The surface of the DUF2513 domain-containing protein from Parasutterella that the binder covers is mostly helical, with one loop running through it. It mixes a greasy patch with a fringe of charged side chains. The binder is a nanobody of 116 residues, and each chain is numbered sequentially from its first residue.

Target sequence: MKMDWKIIRGLLEKFEDESISDYLSTVGALPDSVQLENFDTRENLKSEAKAQEKLIFGHLLLCLDGEFVEGLQIKTGTNFDYSYGLCSPRLTLRGHELLEKLKNRTVWEKVKSGAASLGVPLTVETISAIATKVINDL
Starting binder sequence: QVQLQESGGGLVQAGGSLRLSCAASGNISGIDFMGWYRQAPGKEREFVAGIDDIRTFYADSVKGRFTISRDNAKNTVYLQMNSLKPEDTAVYYCAAYFDSEKRRYWGQGTQVTVSS

Predicted starting complex, target first:
């Protein structure tokens, strides 16, 4: 699974604004708007919803591994069958610091372009280093 | 009432790219899902791509070629269309869905024509 920083940002935001519990209750289900589609479209979108569930939980596992969030436990069954528990879900200090770099549009765009210019991948380390330089130059 | 303004349509050669934009204005509070739909002459309007808070959804026919994105600061949704084919020729419509009303609202549409 390739890391998508837009997904990371969105998930961290949902921990910050305390909407993660409501969001996770809907992950894997079709959005209500899809009910307006014909049968063939709905069936095609069911497999897409399952793929999105795998992406979301994969990124949540990365957030836990990086210690950006706490109060979440994930159990991965066979064939990527996910279950989870929430107990006072919140961002850690590391999570807040990362989110501030990701959600500031000016900083984030300059981080992306800076990484591309240097030929380096976007990692927590390179994002932090480039973001520090961008913020100091503001 | 919400208003949706599409832009970015046009004529392009097969294999080319276009980027569609849909700016939402007016009563935009409560939009739960935004999407792109298309209608070719003599065919039914069909789902192309949609986006909610984080998740993106694609019809099989465009998966891997089209990318939907959202800029919440501008209340704008984009459809980046790459590797365009003649069968992508259609009027493309933006839609906004309000869960509280169980309704979609539509833009005027923008023509995309892909020549071989």
């Amino acid at each position: 699974m390739k890391m998508d920083w837009k997904i990371i940002r969105g998930l961290l935001e949902k921990f910050e604004d305390e909407s993660i519990s409501d969001y996770l209750s809907t992950v894997g289900a079709l959005p209500d708007s899809v009910q307006l589609e014909n049968f063939d479209t709905r069936e095609n979108l069911k497999s897409e919803a399952k793929a999105q569930e795998k992406l979301i939980f994969g990124h949540l596992l990365l957030c836990l591994d990086g210690e950006f969030v706490e109060g979440l436990q994930i159990k991965t069954g066979t064939n990527f069958d996910y279950s989870y528990g929430l107990c006072s879900p919140r961002l850690t200090l590391r999570g807040h610091e990362l989110l501030e770099k990701l959600k500031n549009r000016t900083v984030w765009e300059k981080v992306k372009s800076g990484a591309a210019s240097l030929g380096v991948p976007l990692t927590v380390e390179t994002i932090s280093a480039i973001a520090t330089k961008v913020i100091n130059d503001l | 009432q919400v208003q949706l303004q599409e832009s970015g349509g046009g004529l392009v050669q097969a294999g080319g790219s276009l980027r569609l934009s849909c700016a939402a204005s007016g009563n935009i509070s409560g939009i739960d899902f935004m999407g792109w739909y298309r209608q070719a002459p003599g065919k039914e309007r069909e789902f192309v791509a949609g986006i909610d808070d984080i998740r993106t959804f694609y019809a099989d026919s465009v998966k891997g070629r089209f990318t939907i994105s959202r800029d919440n600061a501008k209340n704008t949704v984009y459809l980046q269309m790459n590797s365009l084919k003649p069968e992508d020729t259609a009027v493309y419509y933006c839609a906004a869905y309000f869960d509280s009303e169980k309704r979609r609202y539509w833009g005027q549409g923008t023509q995309v024509t892909v020549s071989s």

All structures and effects described here are computed, the effects from modelled interfaces; none is measured.

In the starting model, three binder regions share the work. In CDR2, I54 sits among target residues I7, G10, L11, K14, Y23 and I56, while F57 lies against P31, E48 and A49. D53 pairs with K14, and R55 bonds to the backbone of A29. CDR1 contributes F33, next to P31 and S33. In CDR3, Y97 covers D32, S33 and L36, K102 pairs with D32, and R104 pairs with E37. Framework residues Y37, F47 and K63 add contacts with E37, L45 and E48.

### Step 1: D99->R

Entry for D99->R, in CDR3: relative to the starting design, binding is predicted to improve by a large margin. D99 places a negative charge near the target's own acidic D32. R99 reverses that charge and rests against D32 instead. Replacing repulsion with attraction is the likely reason. The modelled salt bridge from the binder's K102 to D32 disappears, while R55 gains a bond to the backbone of V27 and F57 reaches L45. The substitution is carried forward, and the working design now has R99.

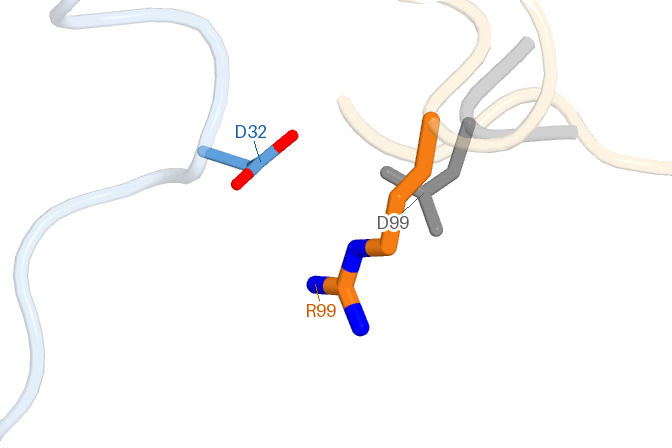
D99->R in close-up, with the old side chain in gray, the new one in orange and target residue D32 in blue. In every panel, a dashed line is a polar contact in that particular model; the text counts only contacts that most of the models share.

### Step 2: D53->E

Re: D53->E on this binder, the model expects it to bind the target more loosely than the working design. Residue 53 is in CDR2, where D53 forms a salt bridge with the target's K14. E53 has the same charge on a longer side chain; it keeps the salt bridge and also lies along K14. The listed contacts therefore do not explain the loss. D53 stays in the working design.

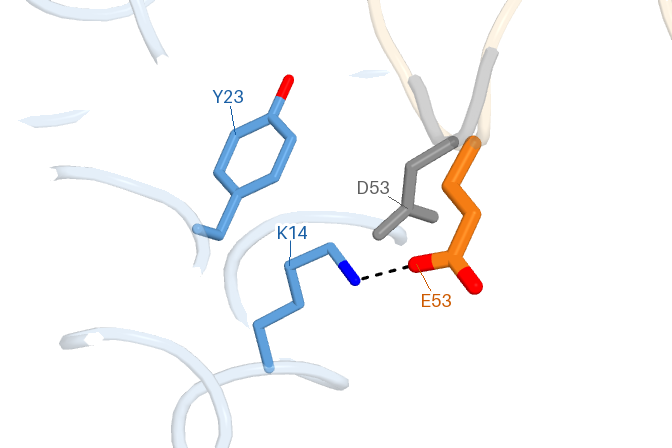
D53->E in close-up, with target residues K14 and Y23.

### Step 3: D32->S + F33->L + Y97->F

If D32->S + F33->L + Y97->F is made, the binder is predicted to bind the target worse. The first two positions are in CDR1 and the third is in CDR3. Binder residue D32 has only marginal contact with the target's D32, and S32 makes no lasting contact. L33 touches P31 and S33 more lightly than F33 touches P31. F97 keeps its place against D32, S33 and L36 but loses the hydrogen bonds that Y97 makes to D32 and Q35, as it has no hydroxyl. That lost polarity may contribute, but the three changes cannot be separated here. None is kept.

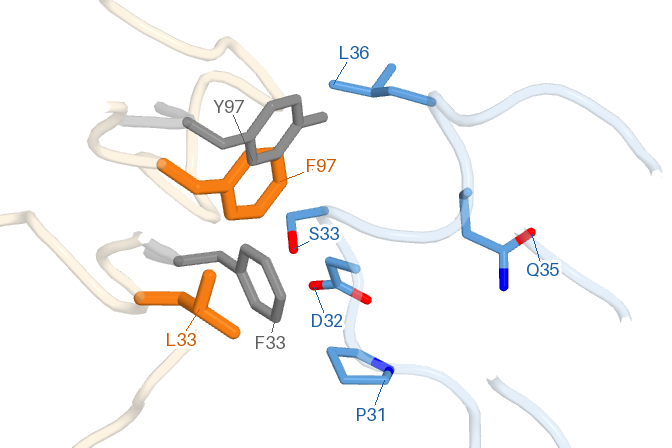
Y97->F and F33->L in close-up, with target residues P31, D32, S33, Q35 and L36.

### Step 4: Y97->S + F98->D + R104->K

Model output for Y97->S + F98->D + R104->K, all in CDR3: strongly impaired binding to the target. In the working design, Y97 covers D32, S33 and L36 and bonds to D32 and Q35. R104 lies against L36 and pairs with E37, whereas F98 has no lasting target contact. With all three replaced, the model no longer settles on a reliable placement, so the new contacts cannot be read. Serine is much smaller than tyrosine, and the loss of that aromatic surface is a plausible cause, though the set does not isolate it. The working design is unchanged.

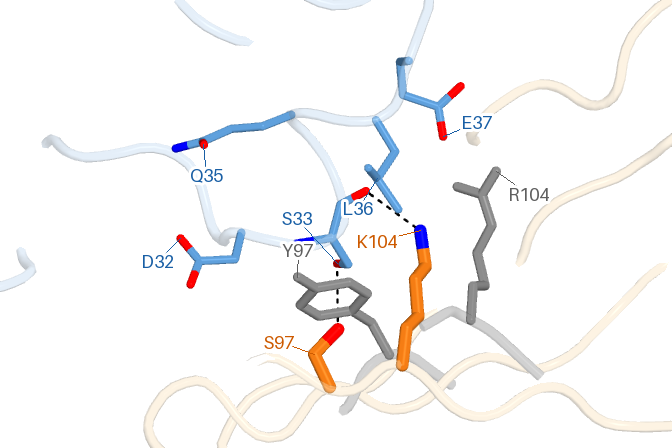
Y97->S and R104->K in close-up, with target residues D32, S33, Q35, L36 and E37.

### Step 5: D32->S + D52->E + Y97->F

D32->S + D52->E + Y97->F in the binder, when compared with the working design, is predicted to produce tighter binding. The positions are in CDR1, CDR2 and CDR3 respectively. S32 now hydrogen-bonds to the target's D32, which the binder's own aspartate only grazes. E52 reaches P31 and bonds to the backbone of D32, although its charge also lies near that acidic residue; D52 has no lasting contact. F97 gives up the tyrosine's hydrogen bonds but keeps its three packing partners. Removing one negative charge near D32 may help, but the gain belongs to the set. All three substitutions are carried forward.

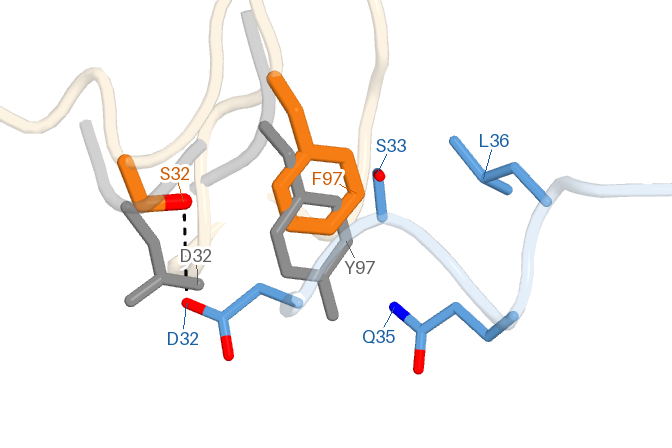
Y97->F and D32->S in close-up, with target residues D32, S33, Q35 and L36.

### Step 6: F97->Q

Entry for F97->Q, in CDR3: relative to the working design, binding is predicted to deteriorate sharply. F97 spreads across D32, S33 and L36. Q97 bonds to the backbone of D32 and stays near S33, but leaves L36. The neighboring R99 also loses its contact and salt bridge with D32. A polar amide probably cannot replace the greasy aromatic surface, even with a hydrogen bond of its own. F97 stays.

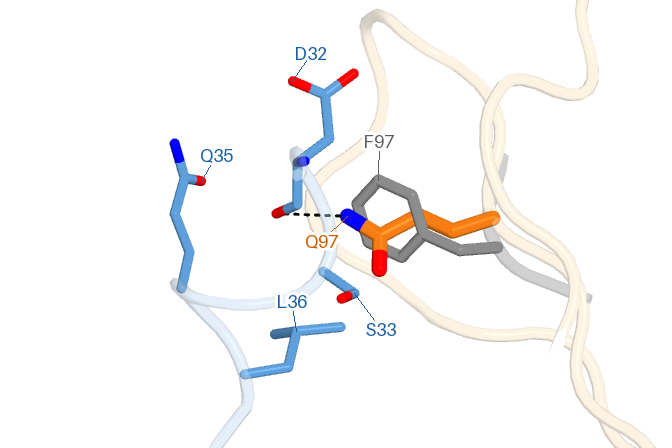
F97->Q in close-up, with target residues D32, S33, Q35 and L36.

### Step 7: F33->L

Re: F33->L on this binder, it is predicted to bind the target about as well as the working design does. F33, in CDR1, lies against P31 and S33. L33 makes only slight contact with P31, D32 and S33. Since the lighter contact costs almost nothing in the model, the aromatic ring appears to contribute little here. The working design keeps F33.

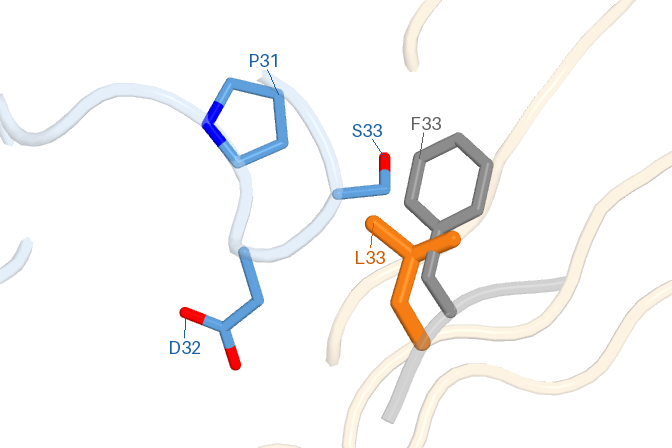
F33->L in close-up, with target residues P31, D32 and S33.

### Step 8: D53->E + F98->L

If D53->E + F98->L is made, the binder is expected to bind the target better. E53, in CDR2, keeps the salt bridge with K14, though it also sits near the acidic E13. L98, in CDR3, has no lasting target contact, and neither does F98. Nearby, I54 regains G10 and adds I7 while losing L11, and E52 no longer rests on P31. These mixed shifts do not clearly explain the gain. D53->E alone is predicted to be harmful in step 2, but on an earlier background, so the credit stays with the pair. Both substitutions are carried forward.

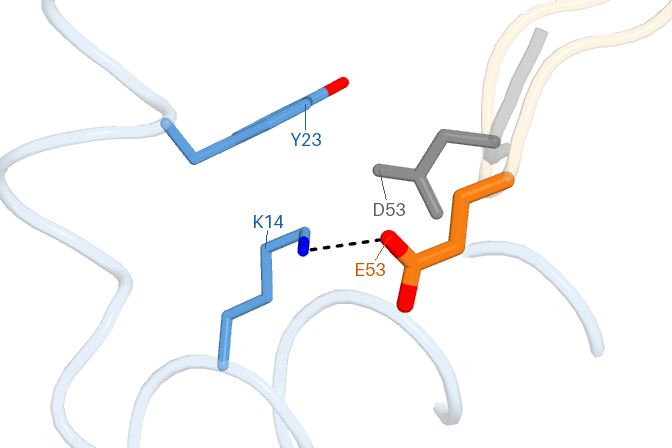
D53->E in close-up, with target residues K14 and Y23.

### Step 9: F57->E

Model output for F57->E, in CDR2: severely impaired binding to the target. F57 fills a patch formed by P31, L45, E48 and A49. With E57, the model finds no placement it can trust. A likely reason is that glutamate brings a negative charge into a largely greasy site that also holds the acidic E48. F57 stays.

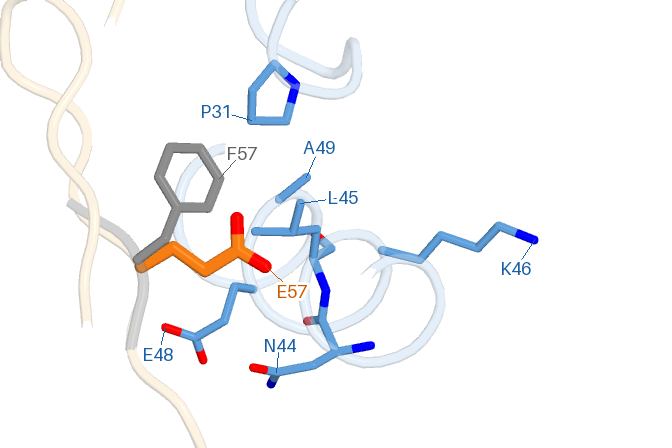
F57->E in close-up, the variant laid onto the earlier design's pose, with target residues P31, N44, L45, K46, E48 and A49.

### Step 10: S32->Y

S32->Y in the binder, when compared with the working design, is predicted to produce much looser binding. S32, in CDR1, hydrogen-bonds to the target's D32. Y32 loses that bond and makes only slight contact with P31 and D32, while the backbone of D60 gains a bond to N44. The tyrosine is probably too bulky for a place that a small polar side chain fills. S32 stays.

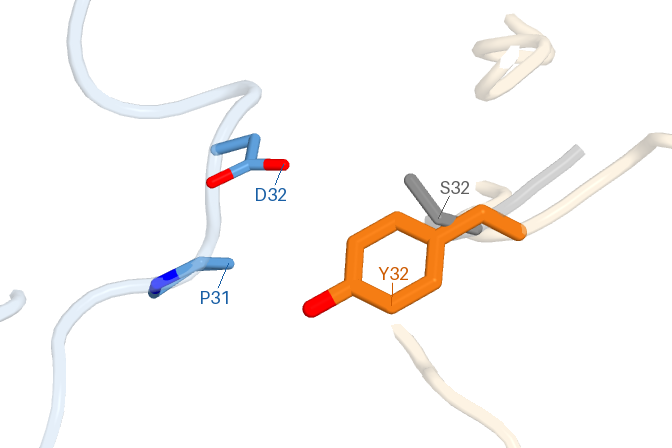
S32->Y in close-up, with target residues P31 and D32.

### Step 11: F57->Y

Entry for F57->Y, in CDR2: relative to the working design, binding is predicted to deteriorate. Y57 lies against the same four residues as F57, namely P31, L45, E48 and A49, so the contacts do not account for the loss. The tyrosine differs by one hydroxyl, and placing that polar group in a mostly greasy site without a listed hydrogen bond may carry a cost. F57 remains.

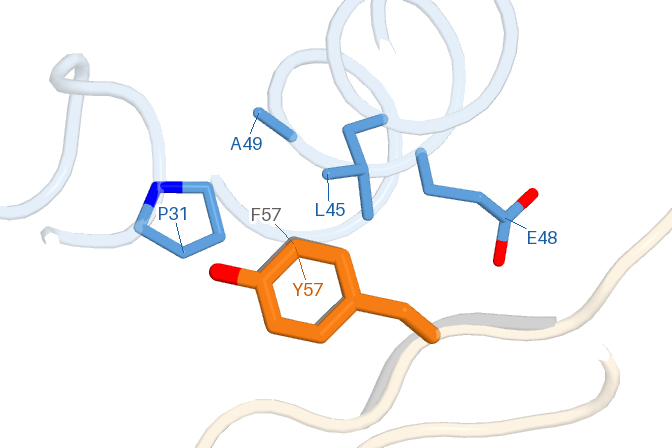
F57->Y in close-up, with target residues P31, L45, E48 and A49.

### Step 12: F33->N

Re: F33->N on this binder, the model expects it to bind the target much like the working design. F33, in CDR1, rests on P31. N33 lightly touches P31, D32 and S33, and the backbone of D60 gains a bond to N44. A polar side chain is tolerated here, as leucine is in step 7, which suggests that this edge of the interface makes few demands. F33 is retained.

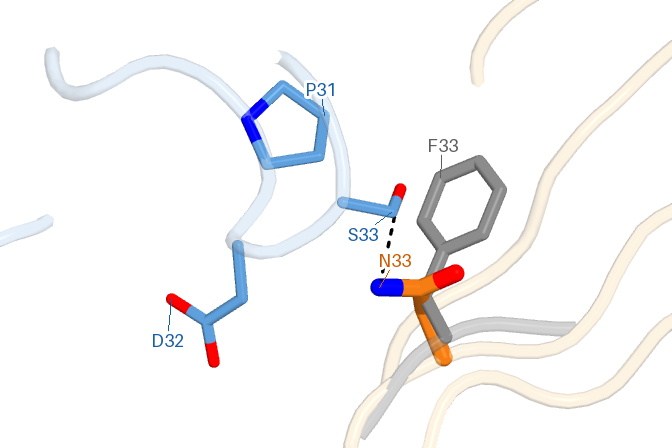
F33->N in close-up, with target residues P31, D32 and S33.

### Step 13: E52->Y + E53->L + T56->D

If E52->Y + E53->L + T56->D is made, the binder is predicted to bind the target far worse. All three positions are in CDR2. E52 only brushes P31, E53 pairs with K14, and T56 bonds to Q52 through its backbone. The triple variant has no reliable modelled placement, so its new contacts are unknown. Leucine has no charge to offer K14, which may be part of the problem, but the set does not show which change matters most. The working design stands.

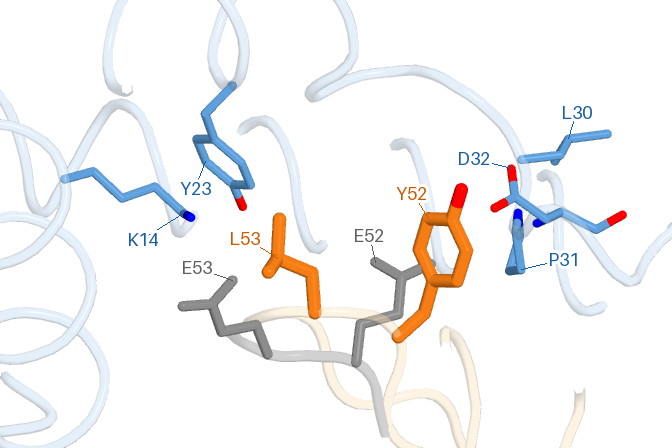
E52->Y and E53->L in close-up, the variant laid onto the earlier design's pose, with target residues K14, Y23, L30, P31 and D32.

### Step 14: F33->L + I54->F + F97->K

Model output for F33->L + I54->F + F97->K, spanning all three CDRs: strongly impaired binding to the target. I54 sits among I7, G10, K14 and Y23, and F97 covers D32, S33 and L36. Again, no dependable placement emerges. F33->L alone is nearly neutral in step 7, so suspicion falls on the other two, perhaps because lysine lacks the aromatic surface of F97. Their shares cannot be separated. Nothing is carried forward.

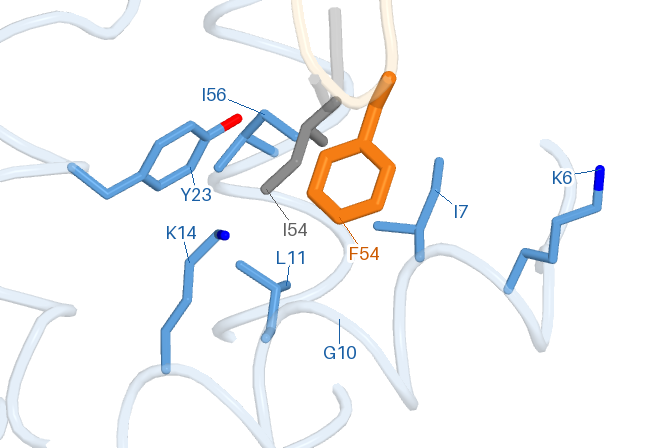
I54->F in close-up, with target residues K6, I7, G10, L11, K14, Y23 and I56.

### Step 15: Y58->I + F97->M

Y58->I + F97->M in the binder, when compared with the working design, is predicted to produce much looser binding. Y58, in CDR2, makes backbone hydrogen bonds to N44 and E48. I58 loses both and only skims L45 and E48. M97, in CDR3, stays near D32 and S33 but leaves L36. The S32 bond and R99 salt bridge to D32 also vanish. Methionine is greasy but not aromatic, which may weaken this contact, though the pair leaves the blame shared. Neither change is kept.

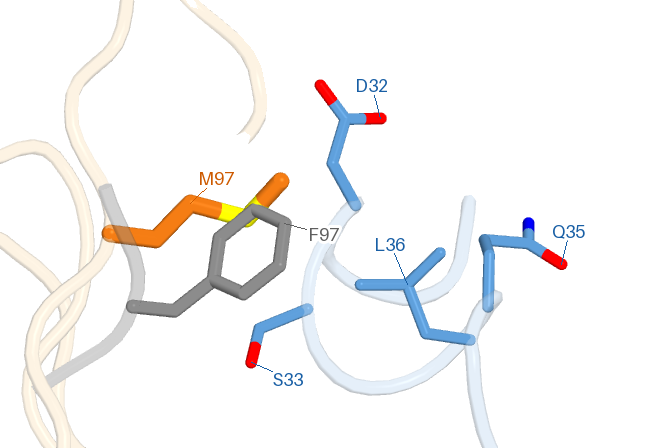
F97->M in close-up, with target residues D32, S33, Q35 and L36.

### Step 16: Y58->R

Entry for Y58->R, in CDR2: relative to the working design, predicted binding persists essentially unchanged. R58 keeps both backbone hydrogen bonds, to N44 and E48, and K63 now also lies against E48. Because those bonds come from the backbone, the side chain can probably change without disturbing them. Y58 stays in the working design.

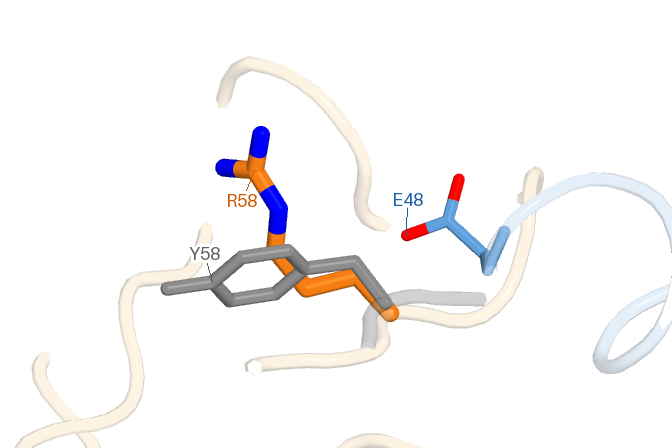
Y58->R in close-up, with target residue E48.

### Step 17: F57->I

Re: F57->I on this binder, it is predicted to bind the target far more loosely. I57, in CDR2, still meets P31, L45 and E48 but no longer A49. Around it, F47 loses T41, R55 loses its bond to the backbone of V27, and the backbone bond from Y58 to N44 is gone. Isoleucine is greasy but smaller and not aromatic, so it probably fills the site less well. F57 stays.

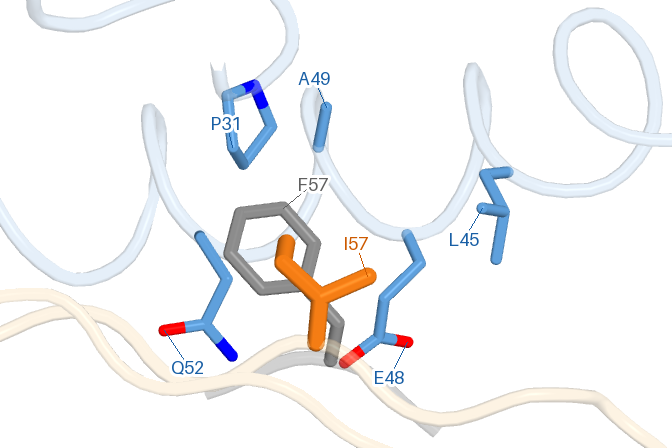
F57->I in close-up, with target residues P31, L45, E48, A49 and Q52.

### Step 18: S32->N

If S32->N is made, the binder is expected to bind the target about equally well. N32, in CDR1, keeps the hydrogen bond that S32 makes to the target's D32. Both side chains are small and polar, which fits the similar result. The working design keeps S32.

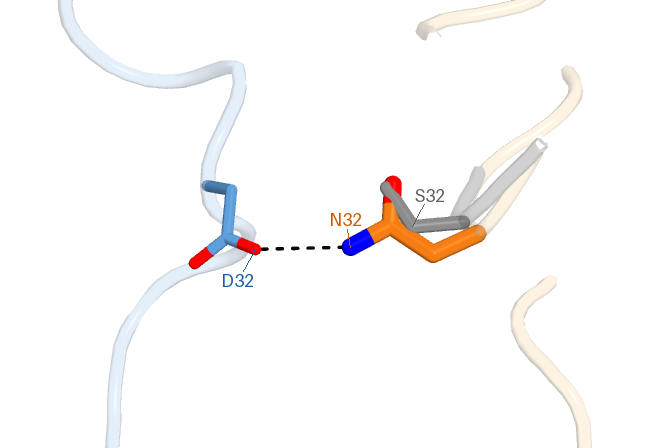
S32->N in close-up, with target residue D32.

### The resulting design

The best design overall is the one carried forward from step 8. It differs from the start by D32->S, D52->E, D53->E, Y97->F, F98->L and D99->R, and is predicted to bind far better.

Final binder sequence: QVQLQESGGGLVQAGGSLRLSCAASGNISGISFMGWYRQAPGKEREFVAGIEEIRTFYADSVKGRFTISRDNAKNTVYLQMNSLKPEDTAVYYCAAFLRSEKRRYWGQGTQVTVSS

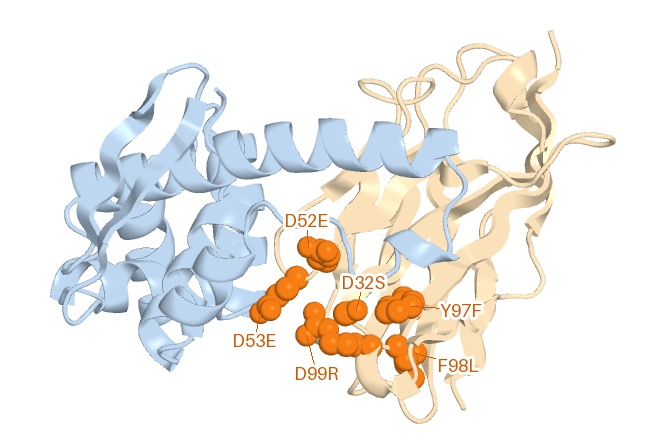
The whole final complex, with the target in pale blue, the binder in pale orange and the side chains that differ from the start as orange spheres.

### What this target wants from a binder

The predictions favor a flat aromatic side chain at binder position 57, set against P31, L45, E48 and A49. Phenylalanine does best there: tyrosine is worse, and isoleucine and glutamate are much worse. Position 97 also favors an aromatic residue over D32, S33 and L36. Glutamine alone is strongly unfavorable, while serine, lysine and methionine appear only in failing combinations. Phenylalanine appears in both a better and a worse set, so its advantage over tyrosine is unproven.

Near the target's acidic D32, the predictions favor a positive charge at position 99 and a small polar residue at position 32. Serine and asparagine are about equal at 32, and tyrosine is much worse. R104, which pairs with E37 and lies against L36, is worth keeping, although its only replacement comes within a failing set.

In CDR2, an acidic residue at 53 can pair with K14, but the choice between aspartate and glutamate seems to depend on the background. I54 suits its greasy pocket, though its replacement is never tested alone. Positions 33 and 58 are more forgiving: leucine or asparagine at 33, and arginine at 58, change little.

What the predictions advise against is a negative charge at 57 or 99, bulk at 32, and the loss of aromatic surface at 57 or 97.